# Nanobody variants against a quercetin dioxygenase-like cupin

The target is a quercetin dioxygenase-like cupin family protein from Pseudomonadota.

Target sequence: MDREAFTESLTKDGFPEAVVTRKEPNVTMAVHTHPFEAKALILEGELHIVCGDEERLYQVGDVFHLAANKPHSERYGPNGVTYLVGRKE

Starting nanobody, numbered sequentially: EVQLVESGGGVVQPGGSLRLSCAASGFTVNDVWAYWYRQAAGIERELIARIGRSGRIKYVDSVKGRFTISRDNSENTMYLQMNSLRAEDTGLYYCAAFILLDGGLSGDKYWGQGTLVTVSS

Structure prediction before any mutation:
Amino acid sequence: MDREAFTESLTKDGFPEAVVTRKEPNVTMAVHTHPFEAKALILEGELHIVCGDEERLYQVGDVFHLAANKPHSERYGPNGVTYLVGRKE
Amino acid sequence: EVQLVESGGGVVQPGGSLRLSCAASGFTVNDVWAYWYRQAAGIERELIARIGRSGRIKYVDSVKGRFTISRDNSENTMYLQMNSLRAEDTGLYYCAAFILLDGGLSGDKYWGQGTLVTVSS
């Protein structure tokens, strides 16, 4: 999905804002939750997300979608990751 | 240093009112997801009201119409106005906030120490 199509989809889905976020290479974020629904487009690098027993790899052009309060962990690839994220409450 | 300090709890008769305050430091109250919880004896801590970063408010049914969550950015404080209090509202009231560590998804939830509300004749 390209950035313009993704941004339009966020607006359609009622996401009020999107921000570009950069994460350092090879960092792991332990299992946590957040009180908002999140939808993000990978712009650079890669991201691994573990929810329950499932691990998924997200690469440039991929979109991830996390429900509010869903337990998950994150691992950033060897070149880090940059993503454009929308957060909806 | 992030801190949340509740105040305004006390003893009140049924039908009475109280206003709880949650003074915040180390963050701005409009930039977070803010909450009020309560805990009655022998019961798990219960979310009763929340106000999101966008200002969207939600209440549990048992307090809807009686309690009002709000925040005042100039005083960096959250409030819970509690009207028409009932005996079942007795408990320890906590404020909490979810604060982003960066612009992405990472953040933590912070808790106050609680303030006691007793509704009795």
């Amino acid at each position: 999905m390209d950035r313009e199509a993704f941004t339009e989809s966020l607006t359609k889905d009622g996401f009020p804002e999107a921000v570009v976020t950069r994460k350092e290479p090879n960092v792991t974020m332990a299992v946590h939750t957040h009180p908002f629904e999140a939808k993000a487009l990978i712009l650079e690098g890669e991201l691994h997300i573990v929810c329950g027993d499932e691990e998924r790899l997200y690469q440039v052009g991929d979109v991830f979608h996390l429900a509010a309060n869903k337990p998950h962990s994150e691992r950033y690839g060897p070149n880090g990751v940059t993503y454009l994220v929308g957060r909806k409450e | 240093e992030v801190q949340l300090v509740e105040s305004g709890g006390g003893v009140v008769q049924p039908g009475g009112s109280l206003r709880l305050s949650c003074a915040a430091s180390g963050f701005t109250v409009n930039d977070v997801w803010a909450y009020w919880y309560r805990q009655a004896a022998g019961i798990e801590r219960e979310l009763i009201a929340r106000i999101g970063r966008s200002g969207r408010i939600k209440y549990v049914d048992s307090v809807k119409g009686r309690f009002t969550i709000s925040r005042d950015n100039s005083e960096n404080t959250m409030y819970l106005q509690m009207n028409s209090l009932r005996a079942e509202d007795t408990g320890l009231y906590y404020c909490a906030a979810f604060i982003l560590l960066d612009g992405g998804l990472s953040g933590d939830k912070y808790w106050g120490q609680g303030t006691l509300v007793t509704v009795s004749s």

All structures here are predicted, and every statement about binding is computed from them rather than measured.

## The three binding loops

The first variant carries W33V in CDR1, and it underperforms the starting design in silico. Valine replaces a broad aromatic ring with a small branched group, but neither design can be placed reliably on the target, so no contact explains the difference. The start remains the reference, the best design so far and the basis of the next variant.

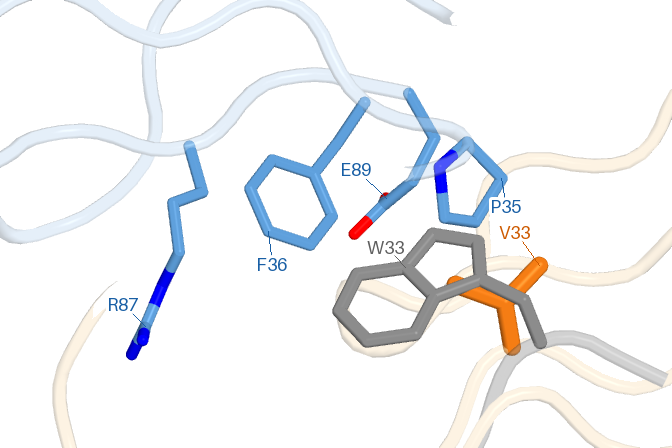
W33V near target Pro35, Phe36, Arg87 and Glu89, with the old side chain gray, the new one orange and target residues blue. In every panel, a dashed line is a polar contact in that particular model; the discussion ignores those that don't recur across predictions.

With G52A and R53K in CDR2 and L100I in CDR3, computed binding goes down. All three substitutions are chemically modest, and with the binding mode still uncertain, their effects cannot be traced. None is kept.

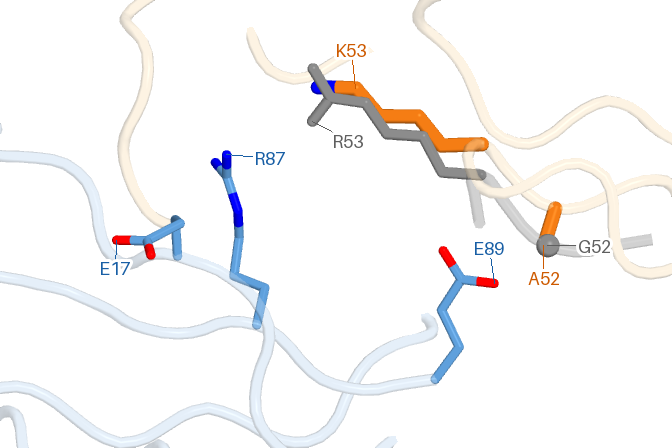
R53K and G52A beside target Glu17, Arg87 and Glu89.

L105I, in CDR3, outperforms the start in silico and becomes the reference. The nanobody now has a well-defined placement, with its Ile105 lying against target His34, Phe36 and Phe64. Leucine and isoleucine are equal in size and similarly hydrophobic, so the advantage probably comes from shape: isoleucine branches closer to the backbone and may fit these rings better.

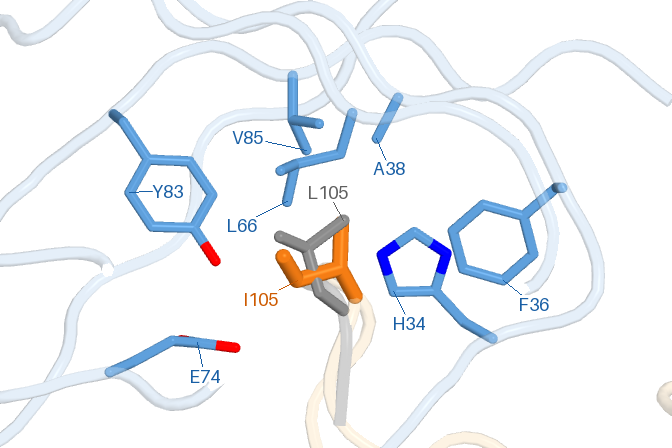
L105I among target residues including His34, Phe36, Leu66 and Val85.

Combining G52P in CDR2 with I105V in CDR3 sends computed binding sharply down. In the reference, Gly52 only grazes target Glu89 and Ile105 sits among the aromatic rings, whereas the variant has no dependable placement. Proline may strain the loop, or valine may be too short to fill the site.

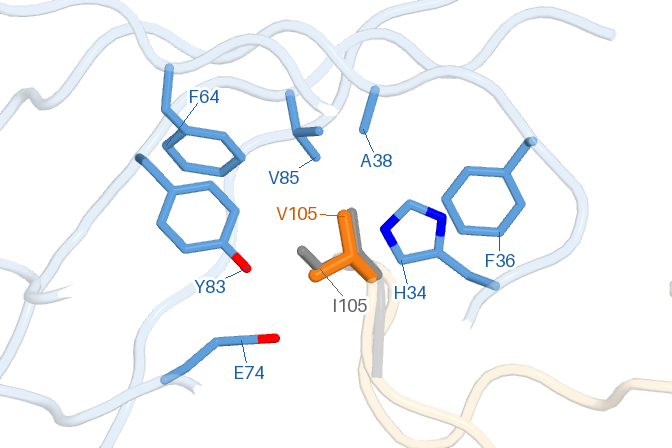
I105V with target His34, Phe36, Phe64 and their neighbors.

## Around target Lys23, Met29 and Glu89

Computed binding goes up with S106I in CDR3, and the substitution is carried forward. Binder Ser106 forms a hydrogen bond with target Lys23, while isoleucine rests against target Met29 and His32. Covering the nonpolar methionine side chain appears to be worth more than the polar contact it replaces.

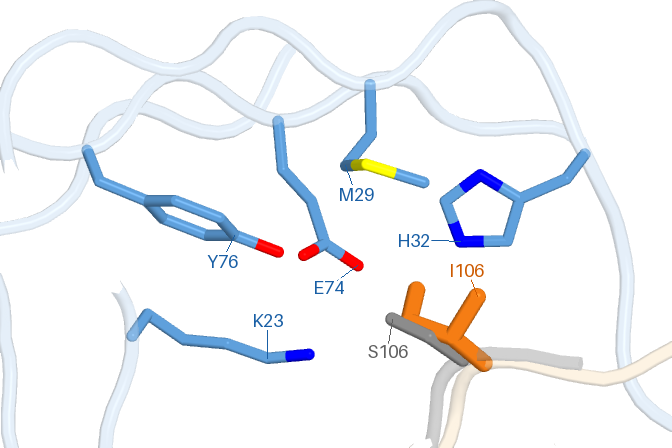
S106I near target Lys23, Met29 and His32.

The variant pairing G52T in CDR2 with G103D in CDR3 outperforms the reference in silico and replaces it. Where glycine hardly reaches target Glu89, Thr52 both hydrogen-bonds to it and packs against it. Binder residue 103 keeps its backbone hydrogen bond to target Arg87. The new contacts make threonine a plausible contributor, although neither substitution is tested alone.

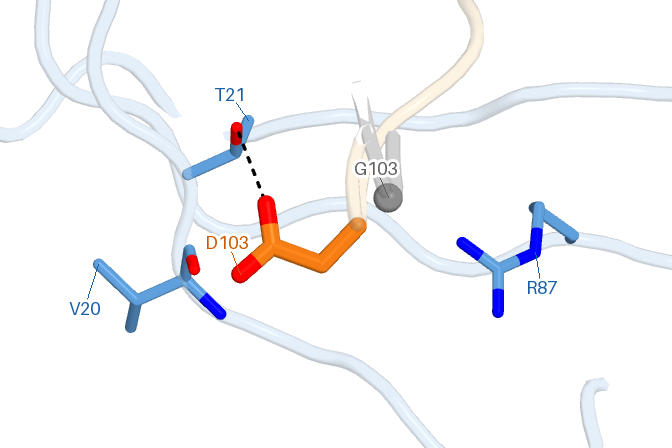
G103D beside target Val20, Thr21 and Arg87.

I106S returns serine to CDR3, and computed binding falls. The hydrogen bond to target Lys23 comes back at the cost of packing on Met29. Other contacts shift too: the salt bridge with Lys23 passes from binder Asp102 to Asp103, and backbone hydrogen bonds are lost between binder Arg53 and target Glu89 and between binder Asp103 and target Arg87. Isoleucine, now favored over serine in two backgrounds, stays.

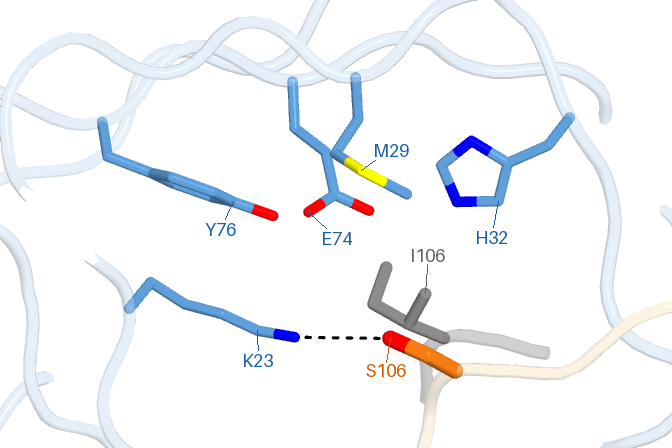
I106S near target Lys23, Met29 and His32.

## The aromatic patch and its surroundings

With I105S in CDR3, the nanobody underperforms by a wide margin in silico. The reference holds Ile105 against target His34, Phe36 and Phe64, but the serine variant cannot be positioned with confidence. A small polar side chain presumably leaves this hydrophobic site unfilled, which suggests that Ile105 acts as an anchor.

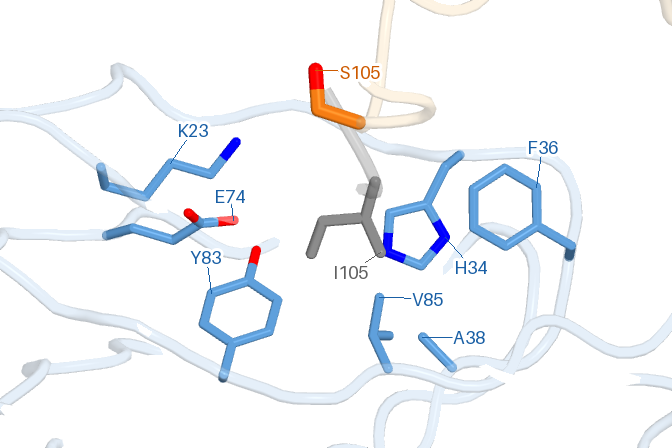
I105S laid onto the reference pose, with target His34, Phe36, Ala38 and Val85.

D103L, also in CDR3, leaves computed binding about the same, so the reference keeps Asp103. Both residues hydrogen-bond to target Arg87 through the backbone. A contact that does not use the binder's side chain would explain why such different residues perform alike.

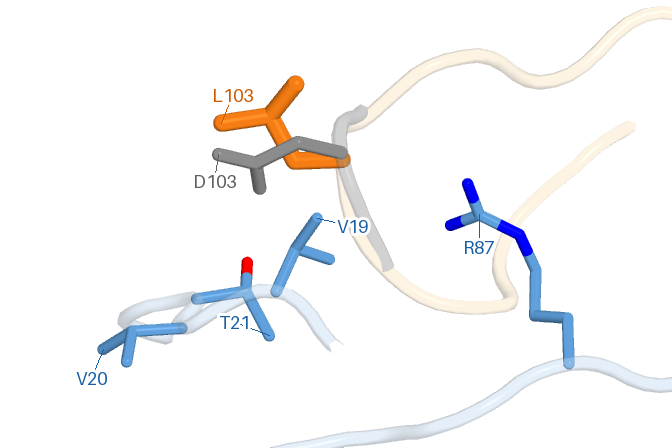
D103L alongside target Val19, Val20, Thr21 and Arg87.

The CDR1 substitution W33E brings computed binding down steeply. In the reference, Trp33 lies across target Pro35, Phe36 and Glu89; with glutamate, no reliable complex emerges. Losing the ring probably removes useful packing, and the added negative charge may be repelled by Glu89.

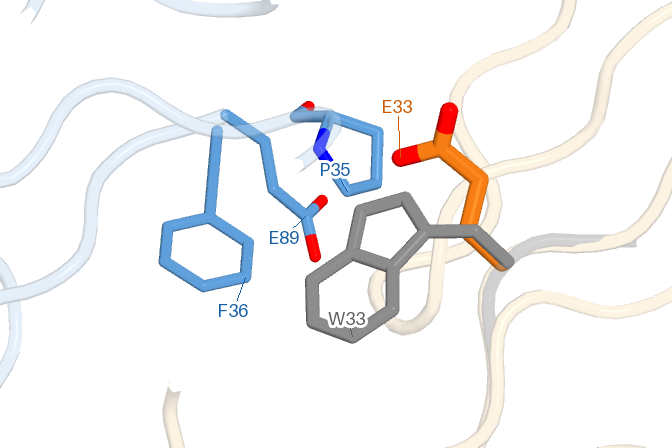
W33E superimposed on the reference pose, near target Pro35, Phe36 and Glu89.

Together, I105M and I106L in CDR3 underperform in silico. Binder Met105 retains the contacts with target His34, Phe36 and Phe64 and also reaches Ala38, Leu66 and Val85, while binder Leu106 still meets target Met29. The contacts therefore do not explain the decline. Methionine's flexibility may carry a cost, but either substitution could be responsible.

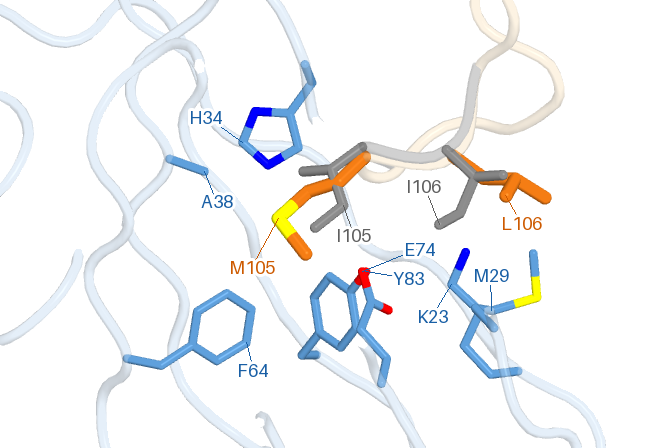
I105M and I106L with target residues including Met29, His34, Ala38 and Phe64.

## Charged contacts and the surface around target Pro35

When CDR3 carries D102S, computed binding drops far below that of the reference. The salt bridge from binder Asp102 to target Lys23 becomes an ordinary hydrogen bond. Binder Arg53 also loses its backbone hydrogen bond to target Glu89, and binder Leu100 its packing against target Arg87. The charge pair seems to matter, perhaps partly by holding the loop in position.

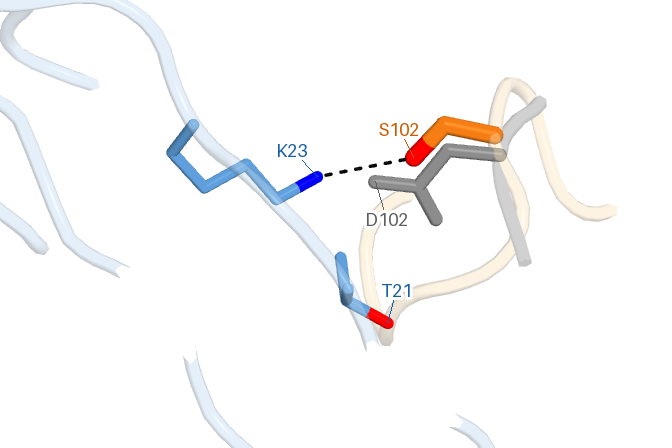
D102S next to target Thr21 and Lys23.

A variant with T52R in CDR2 and both F98W and I106D in CDR3 underperforms in silico. Binder Arg52 still packs against target Glu89, with a hydrogen bond to its backbone, and binder Trp98 adds target Phe36 to the His34 and Pro35 contacts of phenylalanine. Binder Asp106 gives up target Met29 for a salt bridge with Lys23 and a hydrogen bond to Tyr76, but sits close to the target's negatively charged Glu74. That repulsion and the lost packing may outweigh the gains, though the three effects are not separated.

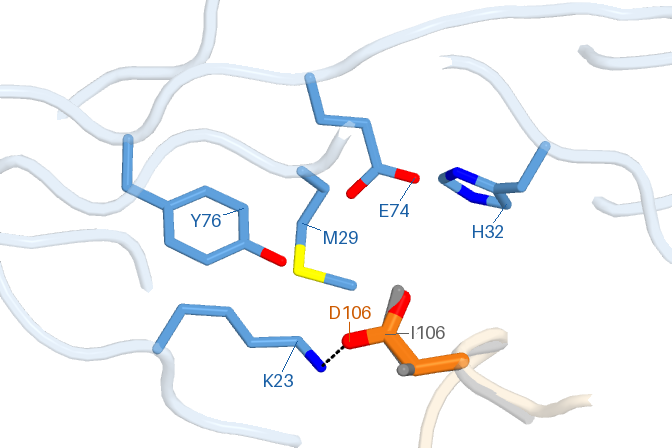
I106D among target Lys23, Met29, Glu74 and Tyr76.

R56K in CDR2, joined by F98W and D108A in CDR3, raises computed binding, and all three enter the reference. Binder Trp98 again spans target His34, Pro35 and Phe36. Binder residue 56 only brushes target Glu89 before and after, and residue 108 makes no consistent contact in either form. The larger ring is an attractive explanation, but a contribution from the other substitutions, such as the removal of a negative charge, cannot be excluded.

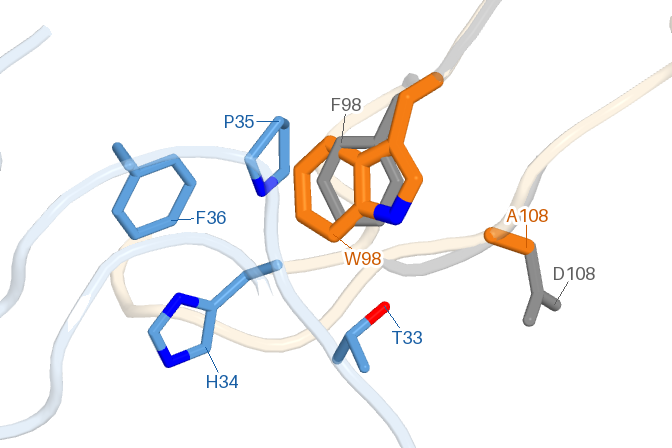
F98W and D108A, shown with target Thr33, His34, Pro35 and Phe36.

## Beside target Arg87 and Glu89

T52H in CDR2 underperforms heavily in silico. Histidine, like threonine, hydrogen-bonds to target Glu89 and packs against it, so the contacts leave the loss unexplained. The bulkier ring may simply fit less well.

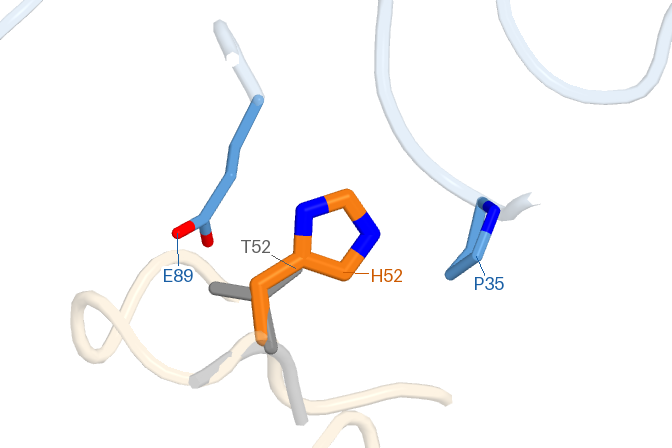
T52H near target Pro35 and Glu89.

Computed binding goes far down with G104E in CDR3. Binder Gly104 makes a backbone hydrogen bond to target Arg87, and although glutamate might seem a natural partner for arginine, the variant has no well-defined binding mode. The loop may need glycine's small size or its access to unusual backbone angles.

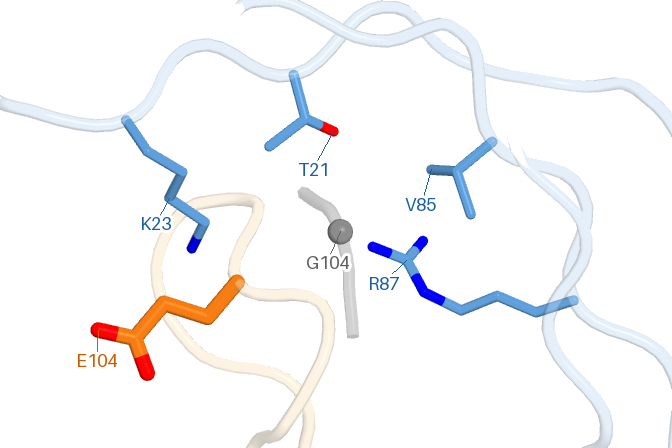
G104E with target Thr21, Lys23, Val85 and Arg87.

In CDR1, W33I greatly lowers computed binding. The packing of Trp33 against target Pro35, Phe36 and Glu89 gives way to an uncertain placement. Since valine, glutamate and isoleucine all underperform here, the position probably needs a broad, flat ring, with hydrophobicity alone being insufficient.

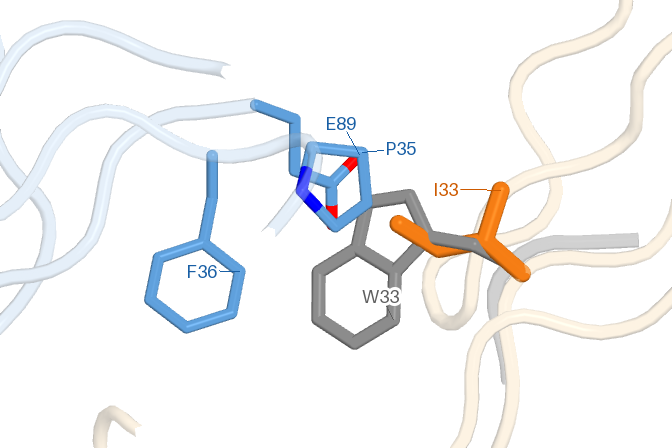
W33I beside target Pro35, Phe36 and Glu89.

## The whole interface

The best design carries G52T, R56K, F98W, G103D, L105I, S106I and D108A. It far outperforms the start in silico, and its interface is predicted with confidence.

Final sequence: EVQLVESGGGVVQPGGSLRLSCAASGFTVNDVWAYWYRQAAGIERELIARITRSGKIKYVDSVKGRFTISRDNSENTMYLQMNSLRAEDTGLYYCAAWILLDDGIIGAKYWGQGTLVTVSS

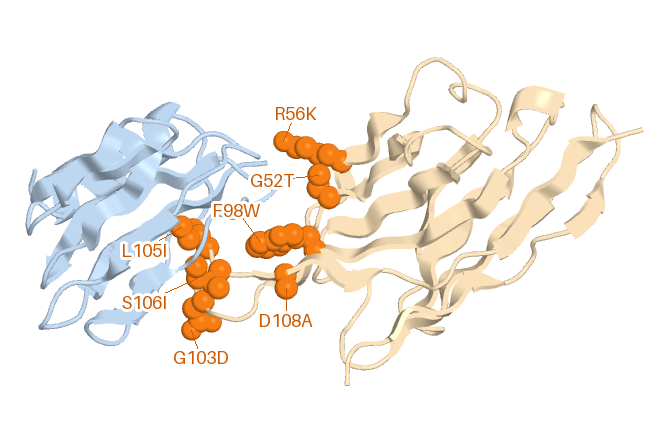
The final complex, with the target pale blue, the binder pale orange and side chains that differ from the start as orange spheres.

The predictions favor a binder that covers the target's His34, Pro35 and Phe36 loop with well-fitted nonpolar side chains. Tryptophan at binder position 33 and isoleucine at 105, which also reaches target Phe64, have the strongest support. Tryptophan at 98 suits the same loop, though its own benefit is not isolated, and isoleucine at 106 extends the packing to target Met29.

Around this core, the favored binder has aspartate at 102 to pair with target Lys23, and glycine at 104 for a backbone bond to target Arg87. Position 103 accepts either aspartate or leucine. Target Glu89 is held by the binder's compact Thr52, along with hydrogen bonds from Ser54 and the backbone of Arg53.

The predictions argue against smaller nonaromatic residues at binder position 33, histidine at 52, loss of the charge at 102, glutamate at 104, leucine at 105, and serine at 105 or 106.